Reading a nanobody interface on the ribosomal protein bS20, one design at a time

The target is the bacterial small ribosomal subunit protein bS20, a helical protein that binds ribosomal RNA. The site poses an awkward chemical problem. Two helical stretches offer mostly small alanine side chains, one leucine, and a scattering of polar and charged groups, and the short loop between them is polar. A binder must cover shallow, greasy ground without burying charges badly, and must find hydrogen bonds for the loop. The binder here is a nanobody. Its structures and the verdicts on its binding are all computed, not measured at the bench, so whether any of these designs really binds is unknown.

Target sequence: MPHIPVHPSAEKRHRQSEKRYAHNHAIKSRAHTAVKQALEAIGGTDRAAAELAMREAEKVLSKAASKGTIPRNTVSRRISRIAIRFHKAHGAAEA

Starting nanobody sequence: DVQLVESGGGLVQPGGSLRLSCAASESIFSGNTMAWYRQGPGEQRELVAVIYPNGYALYADSVKGRFTISRDNAKNMVYLLMSNLRPEDTAVYYCNRDPDAPWGQGTQVTVSS

Co-folded model of the target and the binder:
């Protein structure tokens, strides 16, 4: 279906702004989900599943920092907190 | 008695596809995260993929982009669609909710020319 723009320049800028906002929202939402899933997995008994979820959260958070979607200091604190919780629950080097 | 039954394995050529199935008891499956694991010849069992009750999935790096885990909560079934199979994917595949739960017999996947 053809689009009939009223003010092409303004409409183009508006469409690009909505696209950028939606993209940033998706990155933030994925980061929040990944962190939540990592913390839930760390609370469970499956060390391998917890490690996988933690590494996914680290990857997603690092991407959000790289894109400027989440401040880098916030990302660093969240990654550190997740890693500390993982090691407390699963990563004690007993031998 | 029987808590987990894996099936769908077989012999396949490199680049081929297989779909594994896991029938789980209600007590193992309902409300729980489910996962596929595999154990290759002379190797330790390793996690392949995880699927949460809401369908959110995570994958080991070695299979990401090639394997798809899914679940059917109405039937207590977990699936693993394996695509672009490689010889290093050769293993016995197991499903479970966690490593402390009883294991099934697994299903053998062999990728060879």
């Amino acid at each position: 279906m053809p689009h009939i723009p009223v003010h092409p320049s303004a409409e183009k800028r508006h469409r690009q702004s909505e696209k950028r906002y939606a993209h940033n929202h998706a990155i933030k939402s994925r980061a929040h989900t990944a962190v939540k899933q990592a913390l839930e997995a760390i609370g469970g008994t499956d060390r391998a599943a917890a490690e996988l979820a933690m590494r996914e959260a680290e990857k997603v958070l690092s991407k959000a920092a790289s894109k400027g979607t989440i401040p880098r200091n916030t990302v660093s604190r969240r990654i550190s907190r997740i890693a500390i919780r993982f090691h407390k629950a699963h990563g004690a080097a007993e031998a | 008695d029987v808590q987990l039954v894996e099936s769908g394995g077989g012999l396949v050529q490199p680049g081929g596809s297989l779909r594994l199935s896991c029938a789980a008891s209600e007590s193992i499956f309902s409300g729980n995260t489910m996962a596929w694991y595999r154990q290759g010849p002379g190797e330790q069992r390793e996690l392949v993929a995880v699927i949460y009750p809401n369908g959110y999935a995570l994958y080991a790096d070695s299979v990401k982009g090639r394997f798809t885990i899914s679940r059917d909560n109405a039937k207590n079934m977990v699936y693993l669609l394996m695509s672009n199979l490689r010889p290093e994917d050769t293993a016995v595949y197991y499903c479970n909710r966690d490593p402390d739960a009883p294991w099934g017999q697994g299903t053998q996947v062999t990728v060879s020319s």

Residues are numbered sequentially along each chain as shown. On the target, the helical part of the site runs from Thr33 to Ala41 and from Ala48 to Lys59, with Gly44, Thr45 and Asp46 in the loop. In the starting model, the nanobody's CDR2 residues Tyr52 and Tyr56 lie against the target's Gln37, and Leu58 covers the target's Leu52, Ala53 and Glu56. Framework Leu47 rests on the target's Ala48, Ala49 and Leu52, while framework Tyr37 hydrogen-bonds to the target's Asp46. In CDR3, Pro99 sits against that same Asp46. Framework Lys64 lies near the target's Lys59, a pairing of like charges.

The first design combines Tyr52→His in CDR2 with Asp98→Tyr in CDR3. Tyr52 packs against the target's Gln37, and Asp98 only grazes the target's Thr45 and Asp46. The pair is inferior by the score, so the starting design stays the best so far. The model does not place either new side chain reliably. One plausible reason is that His offers less aromatic surface to Gln37 than Tyr does.

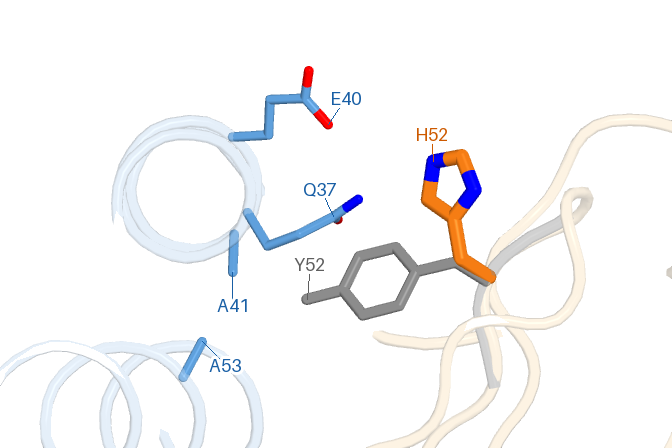
Close-up of Tyr52→His laid onto the earlier design's pose, with the old side chain gray, the new one orange, and the target's Gln37, Glu40, Ala41 and Ala53 blue. Dashes in these pictures mark polar contacts in a single prediction; a bond that most other predictions lack is treated as absent in the text.

The next design carries Tyr56→Asn and Leu58→Lys, both in CDR2. Tyr56 lies on the target's Gln37, and Leu58 covers Leu52, Ala53 and Glu56. Computed binding goes down, and neither substitution is kept. The new contacts cannot be read with confidence. Lys may suit this patch poorly because it brings a charge to a spot where Leu met largely nonpolar neighbors, though Asn56 could share the blame.

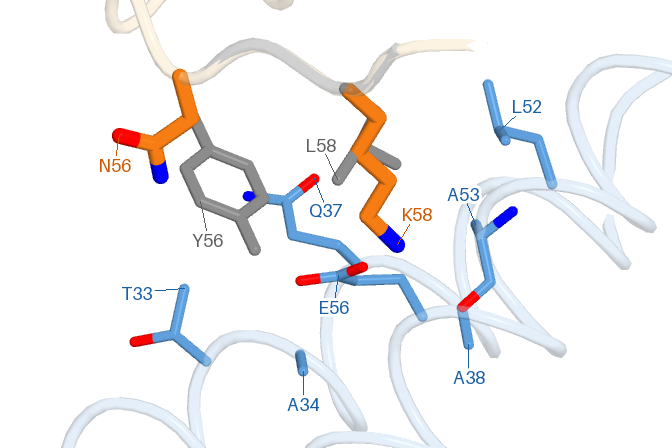
Close-up of Tyr56→Asn and Leu58→Lys laid onto the earlier design's pose, beside the target's Thr33, Gln37, Leu52, Ala53 and Glu56.

Leu58→Ser comes together with Tyr59→Val. Leu58 makes the contacts just described, while Tyr59, its CDR2 neighbor, merely brushes the target's Leu52. The modelled interface deteriorates, and the starting design remains the reference. Again the new side chains have no dependable placement. Ser is small and polar, so it probably leaves the target's Leu52 and Ala53 less well covered.

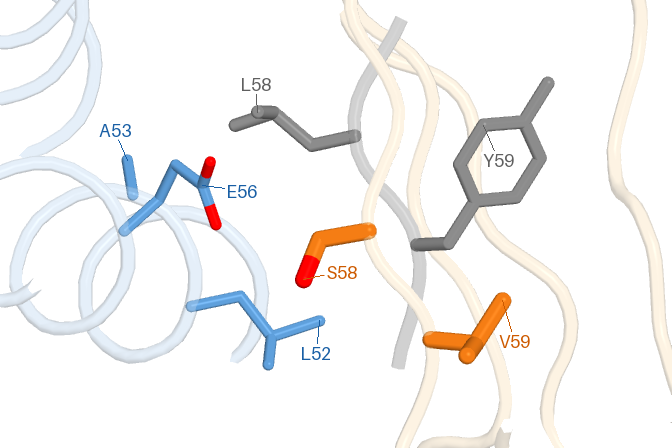
Close-up of Leu58→Ser and Tyr59→Val near the target's Leu52, Ala53 and Glu56.

Another CDR2 pair is Tyr52→Glu with Asn54→Lys. Tyr52 packs on the target's Gln37, and Asn54 just reaches the same residue. Together the substitutions are predicted to be deleterious, and they are dropped. Their contacts are not settled in the model. Glu gives up the aromatic ring that Tyr laid on Gln37, which may be the main cost, but Lys54 is not tested apart from it.

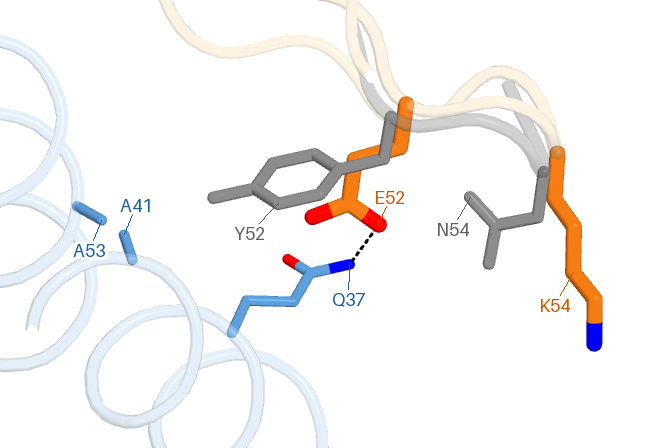
Close-up of Tyr52→Glu and Asn54→Lys, with the target's Gln37, Ala41 and Ala53.

The same two positions now take Tyr52→Trp and Asn54→His. The residues being replaced are again the Tyr that packs on the target's Gln37 and the Asn that scarcely meets it. The modelled interaction gets much stronger, and this becomes the best design so far. Trp52 hydrogen-bonds to Gln37 and packs on both Gln37 and Ala53; His54 has no lasting contact. The larger aromatic surface of Trp is the likelier source of the gain, although the two substitutions arrive together.

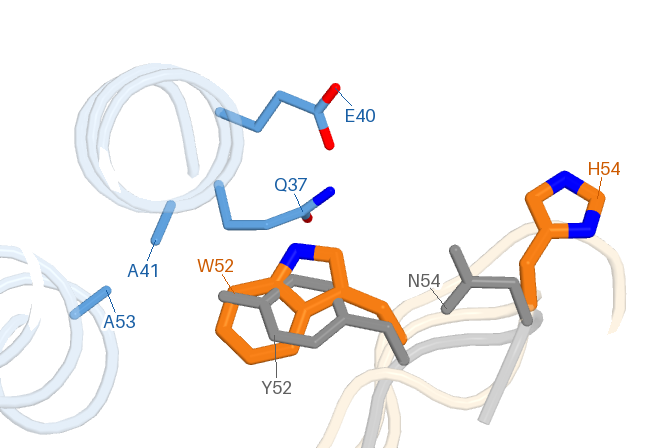
Close-up of Tyr52→Trp and Asn54→His around the target's Gln37, Glu40, Ala41 and Ala53.

Attention moves to CDR3 with Asp100→Arg and Ala101→Asp. Asp100 lies at the fringe of the target's Thr45, and Ala101 makes no steady contact. This design is inferior by the score, so the Trp52 and His54 version stays in front. Arg100 actually packs on Thr45, while Asp101 touches nothing consistently. The contacts therefore do not explain the loss.

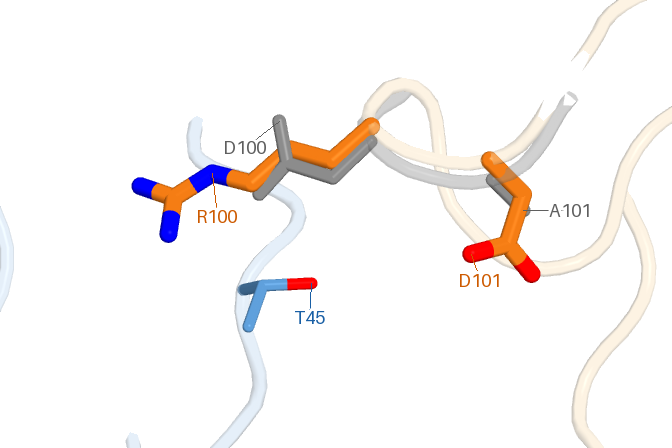
Close-up of Asp100→Arg and Ala101→Asp beside the target's Thr45.

Three neighboring CDR3 substitutions follow: Asp98→Asn, Pro99→Gly and Asp100→Leu. In the best design so far, Asp98 hydrogen-bonds to the target's Thr45, Pro99 packs on Asp46, and Asp100 comes only marginally close to Thr45. Computed binding falls sharply, and all three are discarded. No reliable new contacts emerge. Gly has no side chain with which to replace Pro's packing, which may contribute, but the triple cannot be split.

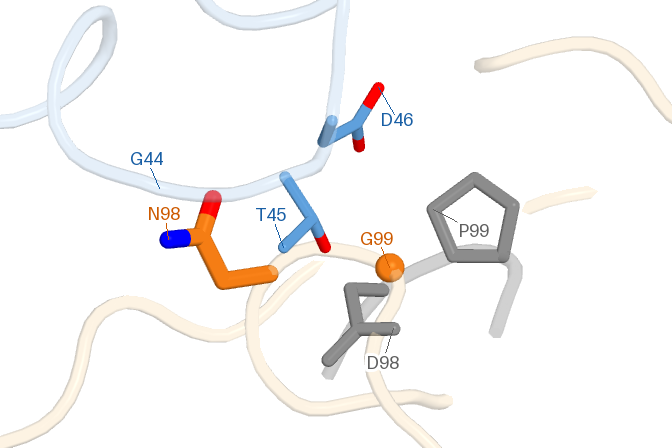
Close-up of Asp98→Asn and Pro99→Gly at the target's Gly44, Thr45 and Asp46.

Tyr56→Ile, Leu58→Tyr and Asp98→Asn span both loops. Tyr56 now packs on the target's Thr33 and Gln37, Leu58 on Leu52, Ala53 and Glu56, and Asp98 hydrogen-bonds to Thr45. The combination is predicted to be strongly deleterious and goes no further. The model leaves the replacements without a trustworthy arrangement. Ile lacks the aromatic ring of Tyr, a possible cause among three.

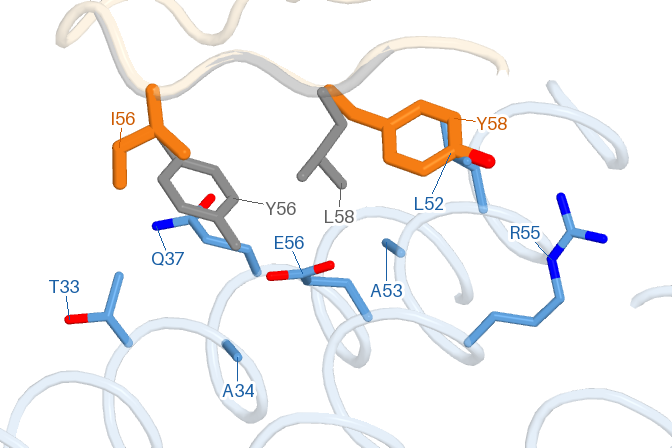
Close-up of Tyr56→Ile and Leu58→Tyr laid onto the earlier design's pose, with the target's Thr33, Gln37, Leu52, Ala53 and Glu56.

Back in CDR2, a design joins His54→Asn, Gly55→Asp and Tyr59→Glu. His54 and Gly55 make no steady contact, and Tyr59 just skims the target's Leu52. The modelled interface improves, and the three substitutions are carried forward. Asn54, the residue of the starting design, now hydrogen-bonds to the target's Gln37, a sensible match of two polar side chains. Asp55 finds no steady partner and Glu59 only skims Leu52, so their shares in the gain remain unclear.

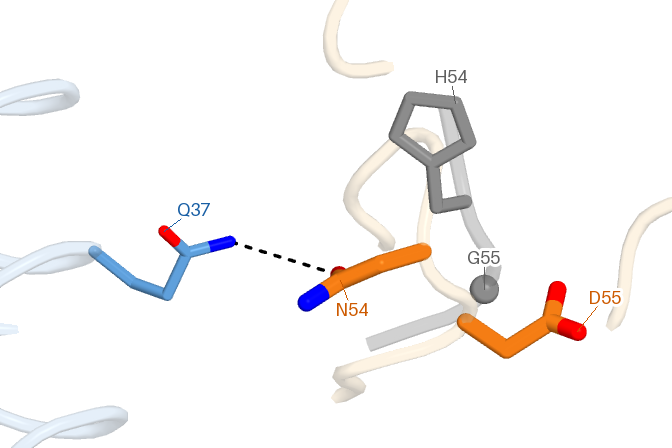
Close-up of His54→Asn and Gly55→Asp near the target's Gln37.

Trp52→His, Tyr56→Phe and Pro99→Ile come as a set. Trp52 packs on the target's Gln37 and Ala53, Tyr56 on Thr33, Ala34 and Gln37, and Pro99 on Asp46. By the score this is far inferior, and the best design so far is unchanged. None of the three new side chains is placed with confidence. His has a smaller ring than Trp and would be expected to cover less of the helix, but the other two substitutions may matter as well.

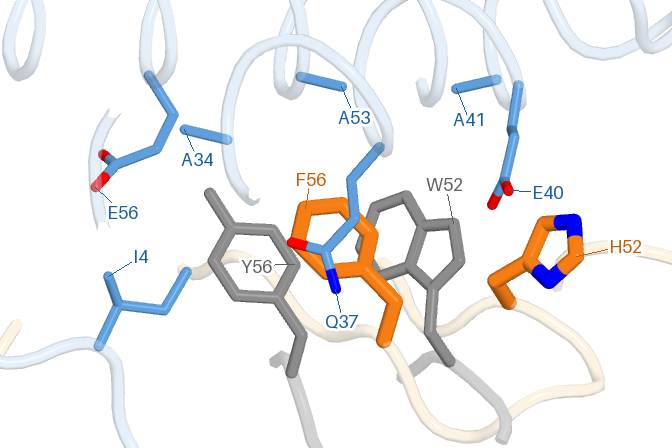
Close-up of Trp52→His and Tyr56→Phe, with the target's Ala34, Gln37, Glu40, Ala41 and Ala53.

The next set is Trp52→Tyr, Pro99→Asn and Asp100→Arg. Trp52 covers the target's Gln37 and Ala53, Pro99 rests on Asp46, and Asp100 packs on Thr45. The modelled interaction becomes much weaker, so none of the set is retained. Tyr52 keeps Gln37 but loses Ala53, which fits its smaller ring system. Asn99 still packs on Asp46, and Arg100 touches Thr45 only lightly. Asp98, itself unchanged, gains packing and hydrogen bonds with Thr45, so the CDR3 contacts do not account for the drop.

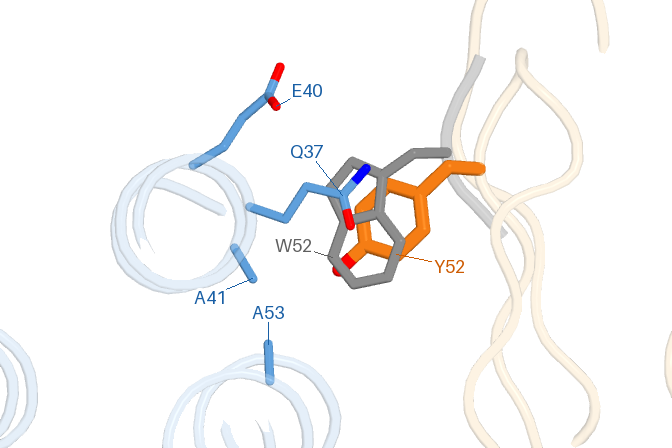
Close-up of Trp52→Tyr among the target's Gln37, Glu40, Ala41 and Ala53.

Leu58→Ile is paired with Glu59→Met. Leu58 packs on the target's Leu52, Ala53 and Glu56, and Glu59 lies at the edge of Leu52. The pair is predicted to be deleterious, and Leu and Glu stay. Ile58 meets the same three target residues and Met59 still only grazes Leu52. What disappears is packing between the nanobody's Tyr37 and the target's Asp46, some distance from the substitutions; why that follows is not evident from the contacts.

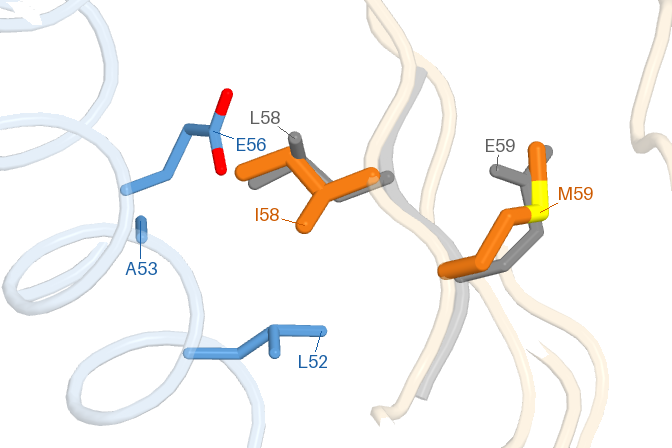
Close-up of Leu58→Ile and Glu59→Met against the target's Leu52, Ala53 and Glu56.

A double substitution to glutamine, Trp52→Gln and Tyr56→Gln, replaces both large CDR2 aromatics. Trp52 packs on the target's Gln37 and Ala53, and Tyr56 on Thr33, Ala34 and Gln37. Computed binding goes down by a wide margin, and the aromatics are kept. The glutamines have no well-defined contacts. Gln can hydrogen-bond but has no aromatic surface, which probably leaves the small helix residues less well covered.

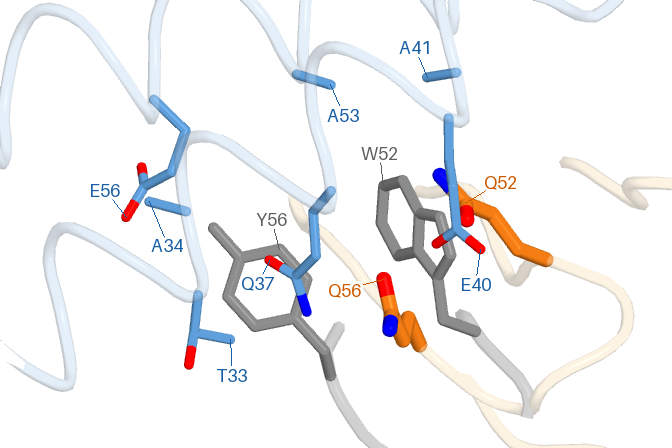
Close-up of Trp52→Gln and Tyr56→Gln, with the target's Thr33, Ala34, Gln37, Ala41 and Ala53.

Pro99→Asn and Asp100→Arg now appear as a pair, with Trp52 in place. Pro99 packs on the target's Asp46 and Asp100 on Thr45. This design is superior by the score and becomes the best so far. Asn99 still packs on Asp46, Arg100 makes only slight contact with Thr45, and Asp98 gains packing on Gly44 and hydrogen bonds with Thr45. Better use of Asp98 may explain the gain. The earlier set with Tyr52 differs from this design only at position 52, so the comparison isolates a predicted advantage of Trp over Tyr there.

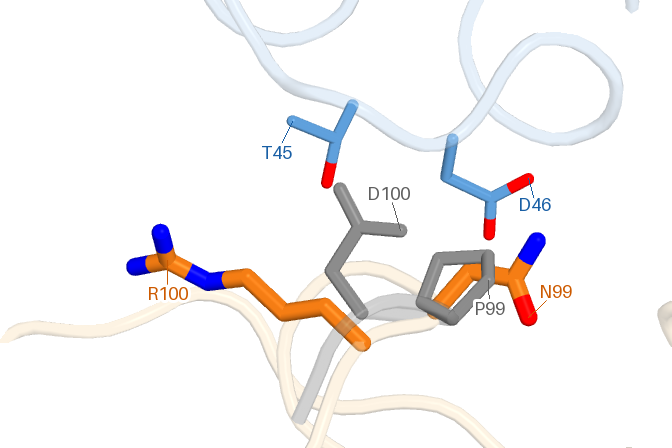
Close-up of Pro99→Asn and Asp100→Arg at the target's Thr45 and Asp46.

Tyr56→Phe is tried with Asp98→Tyr. Tyr56 packs on the target's Thr33, Ala34 and Gln37. Asp98 packs on Gly44 and Thr45, and its side chain hydrogen-bonds to Thr45 and to the backbone of Thr45 and Asp46. The modelled interface deteriorates badly, and the previous design stands. Phe56 shifts to Arg30, Thr33 and Gln37. Tyr98 packs on Ala41, Asp46 and Ala49, and only the hydrogen bond from its own backbone to Thr45 remains. Losing the carboxylate's hydrogen bonds is a likely cost, with Phe56 a possible second one.

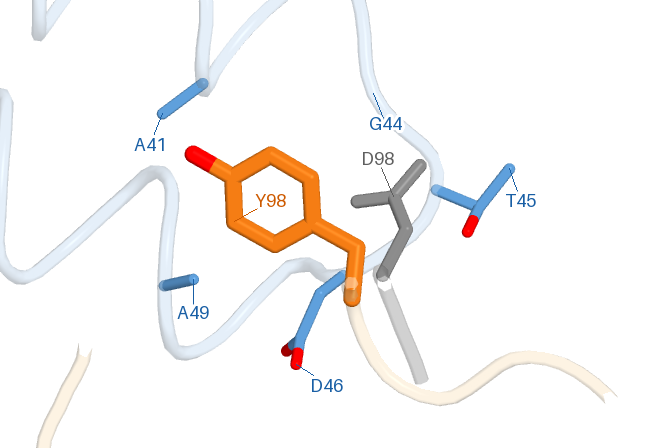
Close-up of Asp98→Tyr, with the target's Ala41, Gly44, Thr45, Asp46 and Ala49.

Leu58→Pro, Asp98→Trp and Arg100→Lys are made together. Leu58 covers the target's Leu52, Ala53 and Glu56, Asp98 holds the Gly44 to Asp46 loop, and Arg100 just touches Thr45. The result is far inferior by the score, and nothing is carried over. The model commits to no contacts for the new residues. Trp98 cannot supply a carboxylate to the polar loop, which may be part of the trouble.

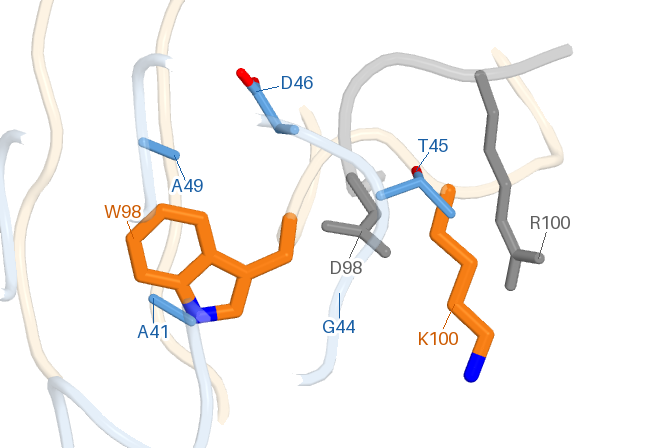
Close-up of Asp98→Trp and Arg100→Lys around the target's Ala41, Gly44, Thr45, Asp46 and Ala49.

Asn99→Gly and Arg100→Lys alter the tip of CDR3. Asn99 packs on the target's Asp46, and Arg100 has a slight contact with Thr45. Together they are predicted to be heavily deleterious, so Asn and Arg remain. Gly99 hardly meets Asp46, as expected without a side chain, whereas Lys100 packs on Thr45 more fully than Arg did. The lost contact at 99 is the more natural suspect, though the pair is not separated.

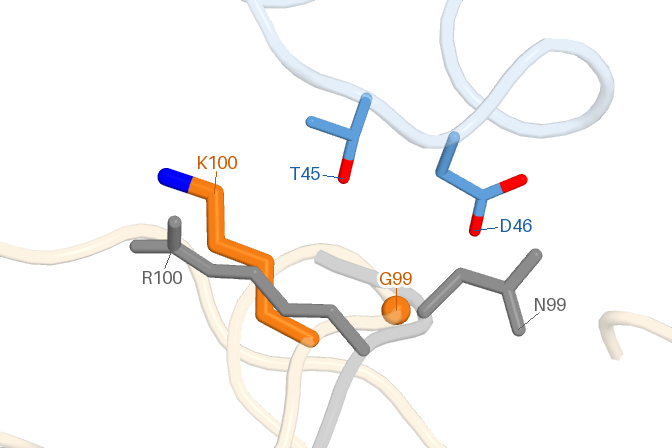
Close-up of Asn99→Gly and Arg100→Lys beside the target's Thr45 and Asp46.

Val50→Tyr joins Asp98→Lys. Val50, in CDR2, lightly touches the target's Ala49 and Leu52, and Asp98 makes the loop contacts already described. The modelled interaction weakens greatly, and both original residues are kept. Tyr50 does pack on Ala49, but Lys98 only skims Thr45 and Asp46, and the hydrogen bonds of Asp98 are gone. Reversing the charge at 98 probably costs more than the added ring at 50 returns.

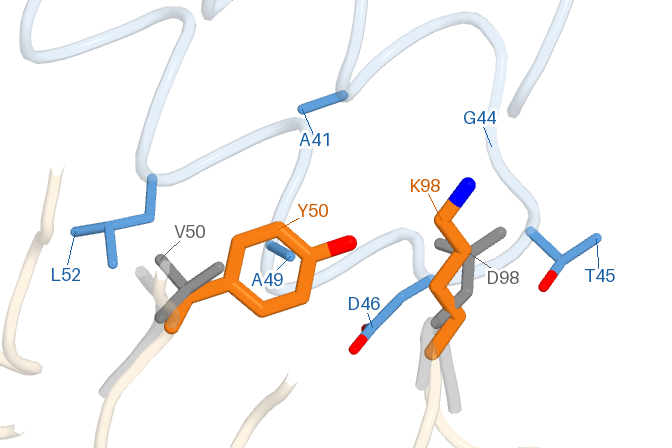
Close-up of Val50→Tyr and Asp98→Lys, with the target's Ala41, Thr45, Asp46, Ala49 and Leu52.

Tyr56→Thr and Leu58→Tyr return to CDR2. Tyr56 packs on the target's Thr33, Ala34 and Gln37, and Leu58 on Leu52, Ala53 and Glu56. Computed binding drops steeply, and the best design so far keeps Tyr and Leu. Thr56 hydrogen-bonds to Gln37 and packs on it, but no longer reaches Thr33 or Ala34, consistent with its smaller size. Tyr58 meets the same residues as Leu, so its own effect is unclear.

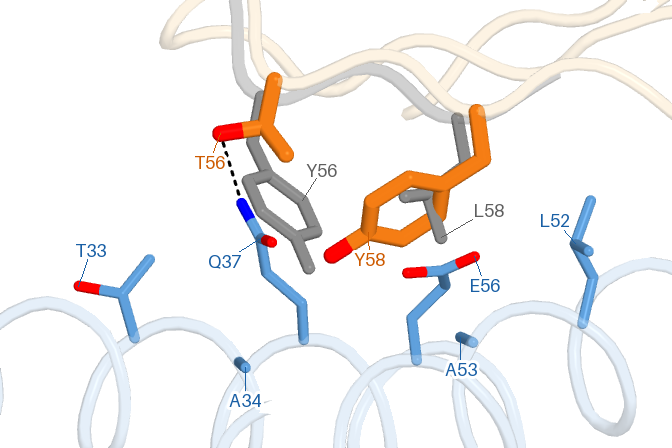
Close-up of Tyr56→Thr and Leu58→Tyr near the target's Thr33, Ala34, Gln37, Leu52, Ala53 and Glu56.

The best design overall is therefore the one that joined Asn99 and Arg100 to Trp52, Asn54, Asp55 and Glu59. It is far superior to the starting design by the score, and its predicted interface is confident. Trp52 now hydrogen-bonds to the target's Gln37 and Glu40, and the nanobody's framework Asp61 forms a salt bridge with the target's Arg55.

Final nanobody sequence: DVQLVESGGGLVQPGGSLRLSCAASESIFSGNTMAWYRQGPGEQRELVAVIWPNDYALEADSVKGRFTISRDNAKNMVYLLMSNLRPEDTAVYYCNRDNRAPWGQGTQVTVSS

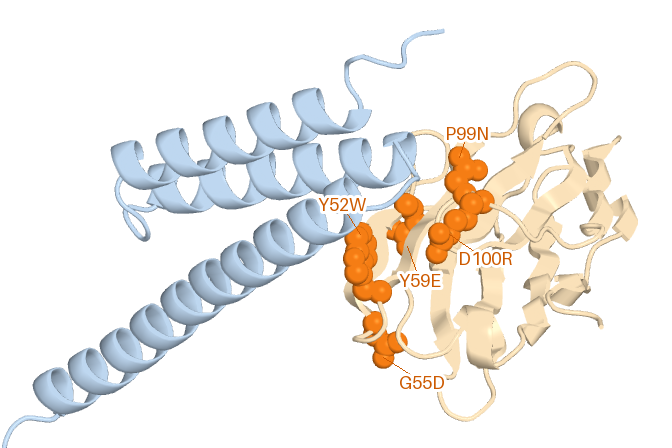
The whole final complex, with the target pale blue, the nanobody pale orange, and the side chains that differ from the start shown as orange spheres.

What the predictions favor on this target is broad aromatic cover over the first helix, a leucine on the second, and an acidic side chain at the loop. Position 52 prefers Trp, and its advantage over Tyr is the one effect isolated here; His, Glu and Gln also fare worse, always in company. Position 56 favors Tyr over the Thr33, Ala34 and Gln37 surface. Asn, Ile, Phe, Gln and Thr all appear in losing combinations, so keeping Tyr is the prudent choice. Position 58 favors Leu over Lys, Ser, Tyr, Ile or Pro, with the same caveat, and matching contacts alone do not guarantee an equal score.

At the loop, Asp98 is best left alone: Tyr, Asn, Trp and Lys all accompany losses. Asn99 and Arg100 are favored as a pair, while Gly at 99 and Lys at 100 are best avoided. Asn54 offers a useful polar partner for Gln37. Asp55 and Glu59 came in with it, and their value is unproven. Framework residues Tyr37, Leu47 and Asp61 support the interface and deserve to be kept. Lys64, still near the target's Lys59, is an untested weak point.